Client: A histidine in a loop stands out at this site on formamidopyrimidine-DNA glycosylase, a DNA repair enzyme from Shewanella sp. My binder is a nanobody.

The target sequence is: PELPEVEVTRQGIAPHLVEQTVVDLVIRNASLRWPVPELAKQIIGQTIRQVRRRAKYLLIDTDAGTSIVHLGMSGSLRILPHDTPVEKHDHIDLVLANGRILRFNDPRRFGAWLWCQLPEEAHPLLEKLGPEPLTDAFNVNQLAAALAGKKKAIKLCLMDNHIVVGVGNIYANEALFAAGIHPEAEAGKIDIERLTVLVAEVKQILAHAIKQGGTTLKDFTNAEGKPGYFAQKLHVYGRGGETCTQCGNLLSEIRLGQRTTVFCGICQTR

The starting nanobody is: QVQLQESGGGLVQAGGSLRLSCAASGSISSNDSMGWYRQAPGKQREFVAISMGRRTFYAGSVKGRFTISRDNAKNTVYLQMNSLEPEDTAVYYCNVYQGVDLYWGQGTQVTVSA

Modelled complex:
């Protein structure tokens, strides 16, 4: 899941969690990206105050601390009746007093379920994160300052969570196409006018993805489907060798930072 | 509509036992969550014990001392409270969730003297 899918997940689960009392945390498999800490059980007896998001982390707040949840590559969350049969890869249930559970399924176990009693700014996973892209903290002046002197390709910088969070491979490809910027362009040499367009396109693409994901919100109370996962029309990603939707030229495909990168060599300039 | 009536509260010495009952009017499914909460003077209401289907859940402070049980035929939930401590002094409330609907009883006073 990318940032839009995680935000849709937050929106889908939050109405079912806020102001609910937690009566148990059932850990069937603690072996995720990091072991689920025993301290995570301090949530038992607590009332959930809010469900937030920072980058791709979901933050479930209580007065005693915050559960930090990451979906990894294959993780999903659902709101289910407590008596719903356990399936393969259902690793964690957060049991609520109203007879519902928040169930975490993660076949690859690259996700995380952690507990934080520190200010989140001090947590090792959160402390060095860049700004949220859909806030005013991500803006052309901030981006230009972060890119100053950088010789790396702009795509790699855009995907760097210390510069801006939540721009993954799909959205980096799409935003650079929309902005007309070659993915290998030297980040520190892109002029302010072109960065202004790039910032706007990143915001527009992520906001549109979240809006489209709103159509899946009812799926979070359903045992079927993939809540928070939704299709988008893509201009370049996954379309190497096909024609550019803007100019008709064949799309180029390269490997950049071990990631597939697709761009139009006519529309996207260095 | 569900109406709940608690009974069985009272005064007891530390180390003693009480059994609370909560009778529900109306139709209750065995999978509906029924539970006990308590509120001591000056404190927020807190979860004590919950029964949903075949599962039971207890607050850490009462685990091992209190037992929730349920008679689905009588629409009644019970709380057996053993080894009572003065800290257990509170008004005890019964509730039930039916989907999004939450119903509370009027409460029964439990007082545990030293």

How do they meet?

Consultant: Every structure here is modelled, and every outcome is a prediction from a computed interface score. Numbering runs sequentially along each chain, without an antibody scheme.

That histidine is target His82, whose backbone hydrogen-bonds to binder Arg55. Also in CDR2, Ile50 rests on target Val23 and Ala97, Met52 on His82, Val95 and Gly99, and Phe57 on Val23, Asp24 and Val95. In CDR1, Asn31 hydrogen-bonds to target Asp83, and Ser33 to the Ala97 backbone. Tyr97 of CDR3 covers target Ala97 and Asn98, while framework Phe47 lies against target Thr21, Val23 and Gly45.

Client: What does p.Ser33Arg do in the binder's CDR1?

Consultant: The modelled interface deteriorates sharply. Serine fits against target Asn98 while making its backbone hydrogen bond, but the arginine variant cannot be placed reliably. Such a long side chain probably lacks room so near the target's main chain.

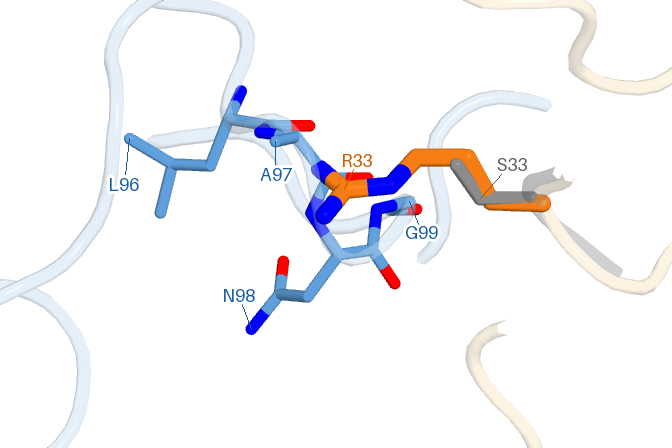
Binder p.Ser33Arg is overlaid on the parent pose by target Leu96 to Gly99, with the old side chain gray, the new one orange and target residues blue. In every panel, a dashed line is a polar contact in that particular model; the discussion ignores those that don't recur across predictions.

Client: And p.Phe57His, in CDR2?

Consultant: This variant is far superior by the score and becomes the parent sequence. Histidine keeps the packing against target Val23, Asp24 and Val95 and adds a hydrogen bond to Asp24. It plausibly suits this mixed patch by offering the valines a flat ring and the carboxylate a donor, which phenylalanine lacks.

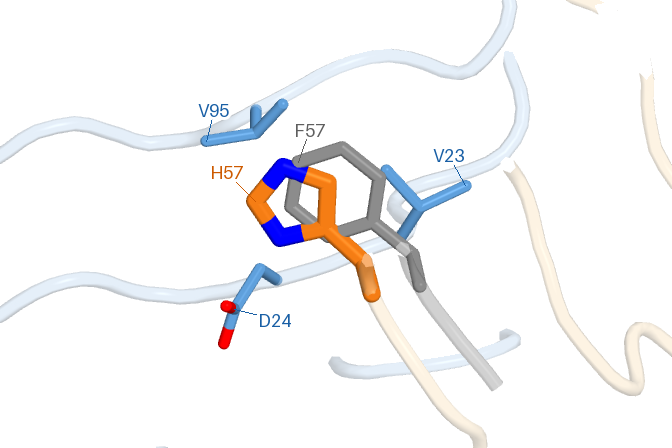
Binder p.Phe57His is shown with target Val23, Asp24 and Val95.

Client: What about p.Ser33Pro with p.Met52Ile?

Consultant: The modelled interface improves, and both are carried forward. In the parent sequence, Ser33 hydrogen-bonds to the backbone of target Ala97 and Gly99; proline gives that up and rests on Asn98. Ile52 keeps methionine's contacts with target His82 and Gly99 but loses Val95. The contacts alone don't explain the gain. Stiffer residues may steady the loops, though neither substitution can be credited separately.

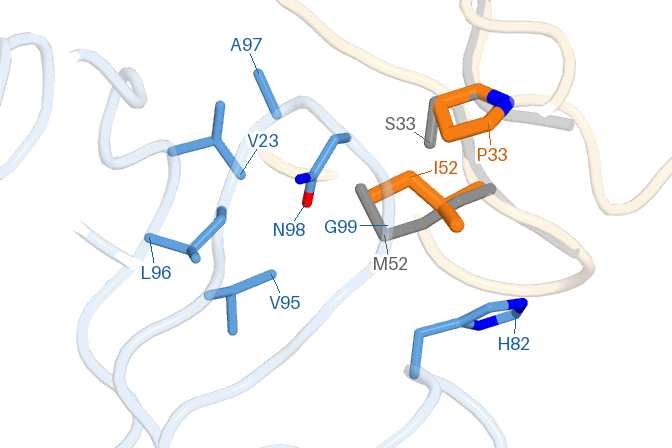
Binder p.Ser33Pro and p.Met52Ile appear with target Val23, His82 and Val95 to Gly99.

Client: How does p.Asn31Lys fare with p.Tyr97Thr?

Consultant: The pair is expected to hurt badly. In the parent sequence, Asn31 now hydrogen-bonds to target His82, and Tyr97 lies over target Ala97 and Asn98. The variant has no dependable bound arrangement. Threonine may be too short to replace the ring, but lysine could also contribute.

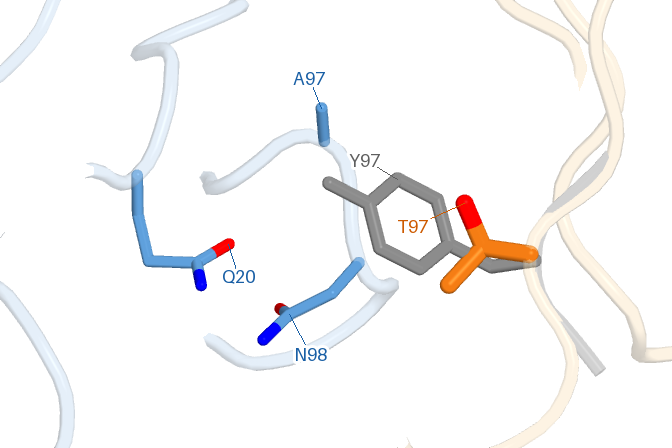
Binder p.Tyr97Thr is overlaid on the parent pose near target Gln20, Ala97 and Asn98.

Client: Within CDR2, what about p.Arg55Lys plus p.His57Leu?

Consultant: That is far inferior by the score, and its position on the target is uncertain. Leucine cannot make histidine's hydrogen bond to target Asp24, and lysine may not reproduce arginine's bond to the target His82 backbone. Either could matter.

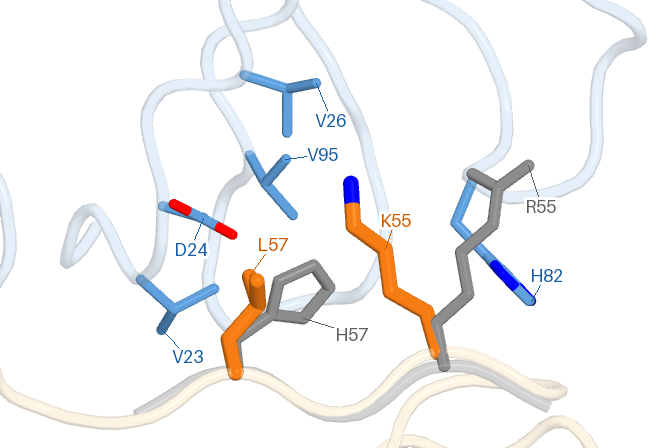
Binder p.Arg55Lys and p.His57Leu are superposed on the parent pose by target Val23, Asp24, His82 and Val95.

Client: And p.Tyr97Leu alone, in CDR3?

Consultant: The modelled interface deteriorates severely. Tyrosine's packing on target Ala97 and Asn98 gives way to a complex too uncertain to interpret. Since this is a single substitution, it suggests that hydrophobicity is insufficient here, and that the broad ring or its hydroxyl matters.

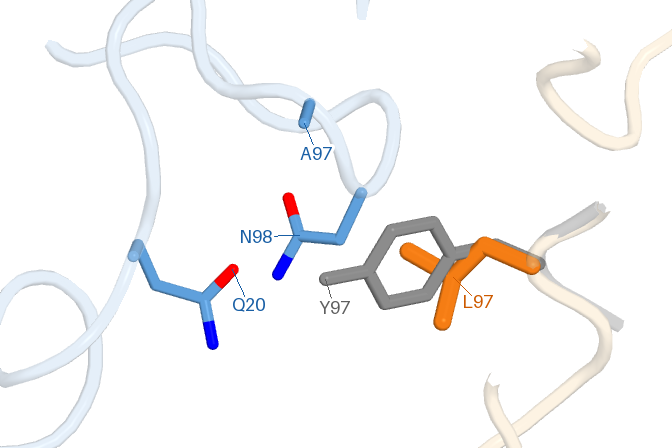
Binder p.Tyr97Leu is laid over the parent pose beside target Gln20, Ala97 and Asn98.

Client: What happens with p.His57Lys?

Consultant: It is expected to hurt greatly, and no credible docking emerges. Lysine could in principle pair with target Asp24, but histidine both bonds to that residue and packs against Val23 and Val95. A flexible charged chain apparently cannot do both jobs.

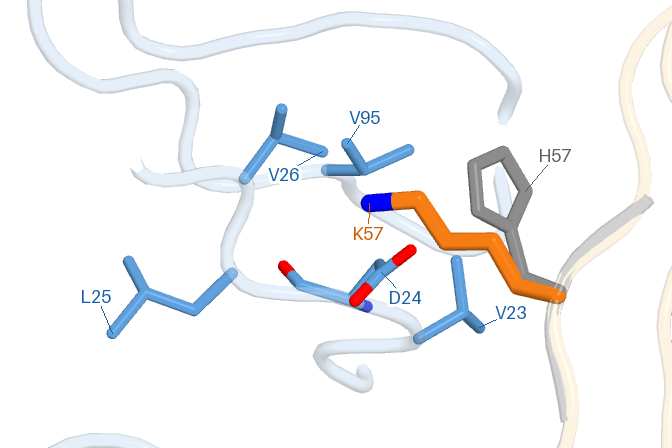
Binder p.His57Lys is set on the parent pose with target Val23 to Val26 and Val95.

Client: Suppose p.Pro33Leu accompanies p.Tyr97Gln?

Consultant: By the score, the variant is much inferior. Both parent residues touch target Asn98, and tyrosine also meets Ala97, whereas their replacements have no trustworthy placement. Losing the aromatic ring again is a plausible cause, although leucine might also crowd the target loop.

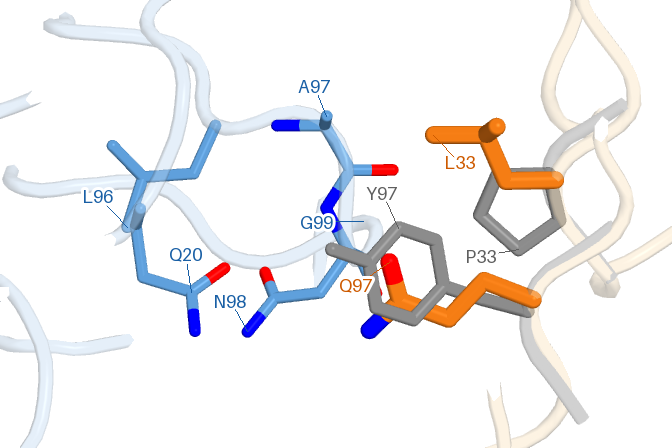
Binder p.Pro33Leu and p.Tyr97Gln are overlaid on the parent pose near target Gln20 and Leu96 to Gly99.

Client: What does p.Ile52Thr do in CDR2?

Consultant: It brings a large deterioration in the modelled interface, leaving the binding geometry unresolved. Isoleucine sits against target His82 and Gly99. Threonine is similarly branched but smaller and polar, so it probably lacks the nonpolar surface that both isoleucine and methionine supply.

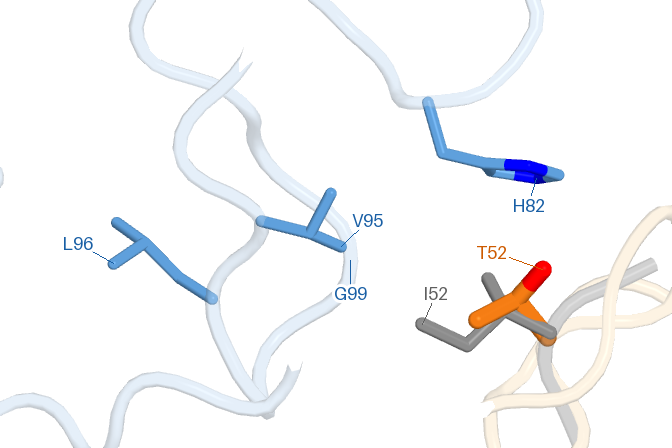
Binder p.Ile52Thr is superposed on the parent pose by target His82, Val95, Leu96 and Gly99.

Client: How about p.Pro33Ser with p.Ile50Phe?

Consultant: Together they are expected to hurt substantially. Pro33 meets target Asn98 and Ile50 fits against target Val23 and Ala97, but the variant finds no convincing fit. Serine is tolerated in earlier designs, so suspicion falls on phenylalanine's bulk, though this pairing doesn't isolate it.

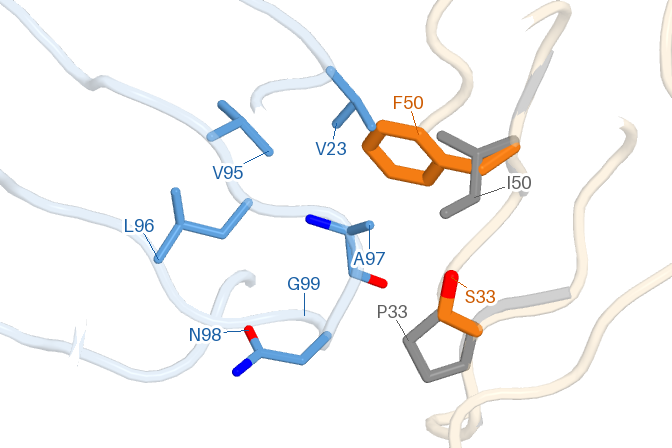
Binder p.Pro33Ser and p.Ile50Phe are laid over the parent pose with target Val23 and Val95 to Gly99.

Client: And p.Asn31Ser in CDR1 with p.Gly53Thr in CDR2?

Consultant: This one is inferior by the score. Asn31's hydrogen bond and Gly53's glancing contact with target His82 both disappear, and neither replacement engages the target consistently. Binder Arg55 gains packing against His82 and binder His57 a hydrogen bond to it, apparently without making up the loss. Serine may be too short to reach, or threonine may strain the loop.

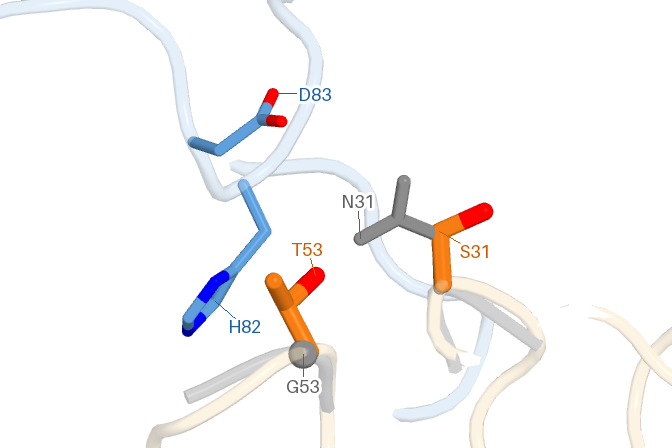
Binder p.Asn31Ser and p.Gly53Thr appear beside target His82 and Asp83.

Client: What of p.Pro33Met combined with p.His57Lys?

Consultant: The modelled interface deteriorates steeply. Proline's contact with target Asn98 and histidine's contacts around Asp24 have no reliable counterparts in the variant. Lysine at binder position 57 is already very damaging alone, so this says little about methionine.

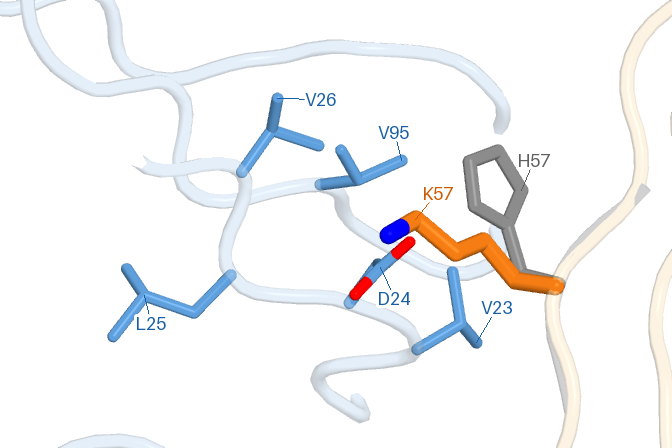
Binder p.His57Lys is overlaid on the parent pose alongside target Val23 to Val26 and Val95.

Client: How does p.Asn31Asp do with p.Val100Asp in CDR3?

Consultant: The pair is expected to help, and both enter the parent sequence. Binder Val100 has no persistent partner, whereas Asp100 forms a salt bridge with target Arg100. Binder Asp31 keeps the hydrogen bond to target His82 but brings its negative charge near target Asp83. The salt bridge may outweigh that repulsion, though the two substitutions are not assessed separately.

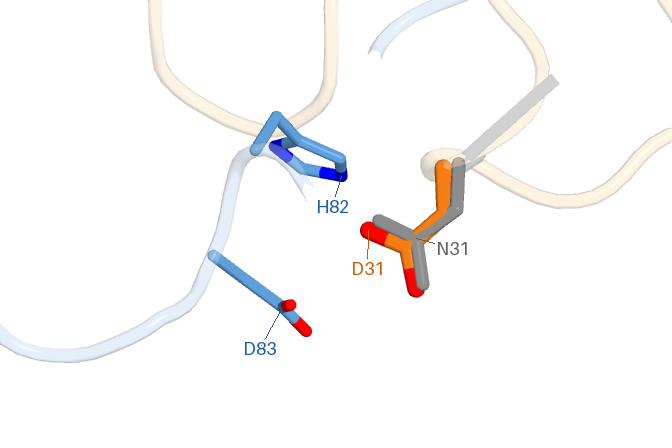
Binder p.Asn31Asp is shown with target His82 and Asp83.

Client: What about p.Ile50Asn and p.Ile52Arg together?

Consultant: They make a far inferior variant by the score, with no settled orientation on the target. Ile50 covers target Val23 and Ala97, and Ile52 covers His82 and Gly99. Burying polar or charged groups in their place probably costs more in lost hydration than this surface repays.

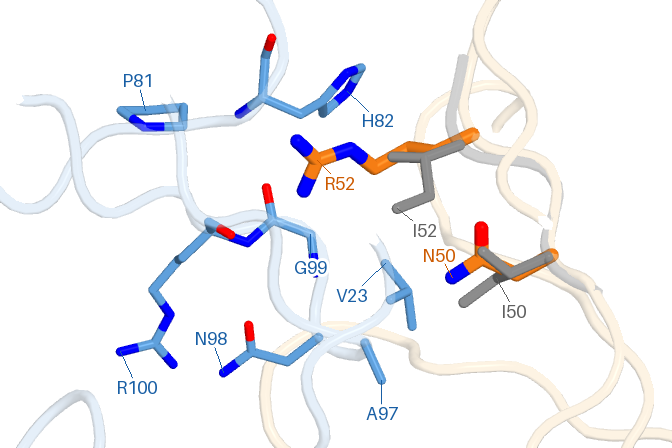
Binder p.Ile50Asn and p.Ile52Arg are set on the parent pose near target Val23, His82 and Ala97 to Arg100.

Client: And p.Pro33Gly with p.His57Leu?

Consultant: These are expected to hurt heavily, and the variant's contacts cannot be assigned with confidence. Glycine removes the ring that rests on target Asn98 and may loosen CDR1, while leucine offers no donor to target Asp24. Their shares of the loss are unknown.

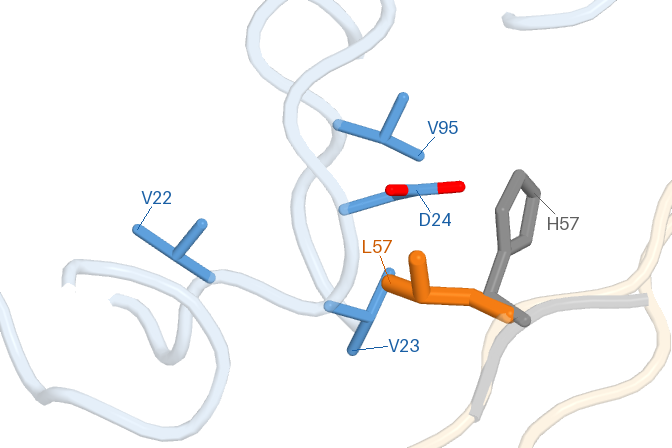
Binder p.His57Leu is superposed on the parent pose by target Val22, Val23, Asp24 and Val95.

Client: Which design comes out best overall?

Consultant: It is the one carrying p.Asn31Asp, p.Ser33Pro, p.Met52Ile, p.Phe57His and p.Val100Asp. It is far superior to the start by the score, and its interface is predicted with confidence.

Its sequence is: QVQLQESGGGLVQAGGSLRLSCAASGSISSDDPMGWYRQAPGKQREFVAISIGRRTHYAGSVKGRFTISRDNAKNTVYLQMNSLEPEDTAVYYCNVYQGDDLYWGQGTQVTVSA

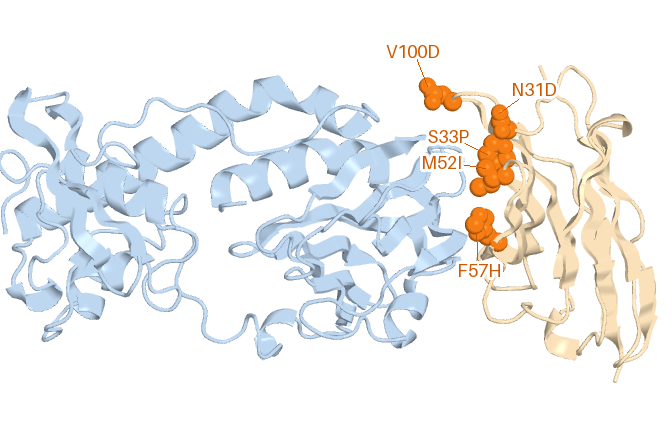
The whole final complex shows the target in pale blue and the binder in pale orange, with side chains that differ from the start as orange spheres.

Client: So what does this target want from a binder?

Consultant: The predictions most clearly favor histidine at binder position 57, a ring that packs against target Val23 and Val95 while hydrogen-bonding to Asp24. They also favor medium-sized hydrophobic side chains at binder positions 50 and 52, and tyrosine at 97 over target Ala97 and Asn98. Binder Phe47 adds packing but is never varied.

With support only from paired substitutions, they favor compact proline at binder position 33, a hydrogen-bond partner for target His82 at 31, and an acid at 100 facing target Arg100.

In the binder, they argue against arginine at 33, threonine at 52, lysine at 57 and leucine at 97. Less directly, they discourage leucine at 57 and bulky or polar replacements at 50.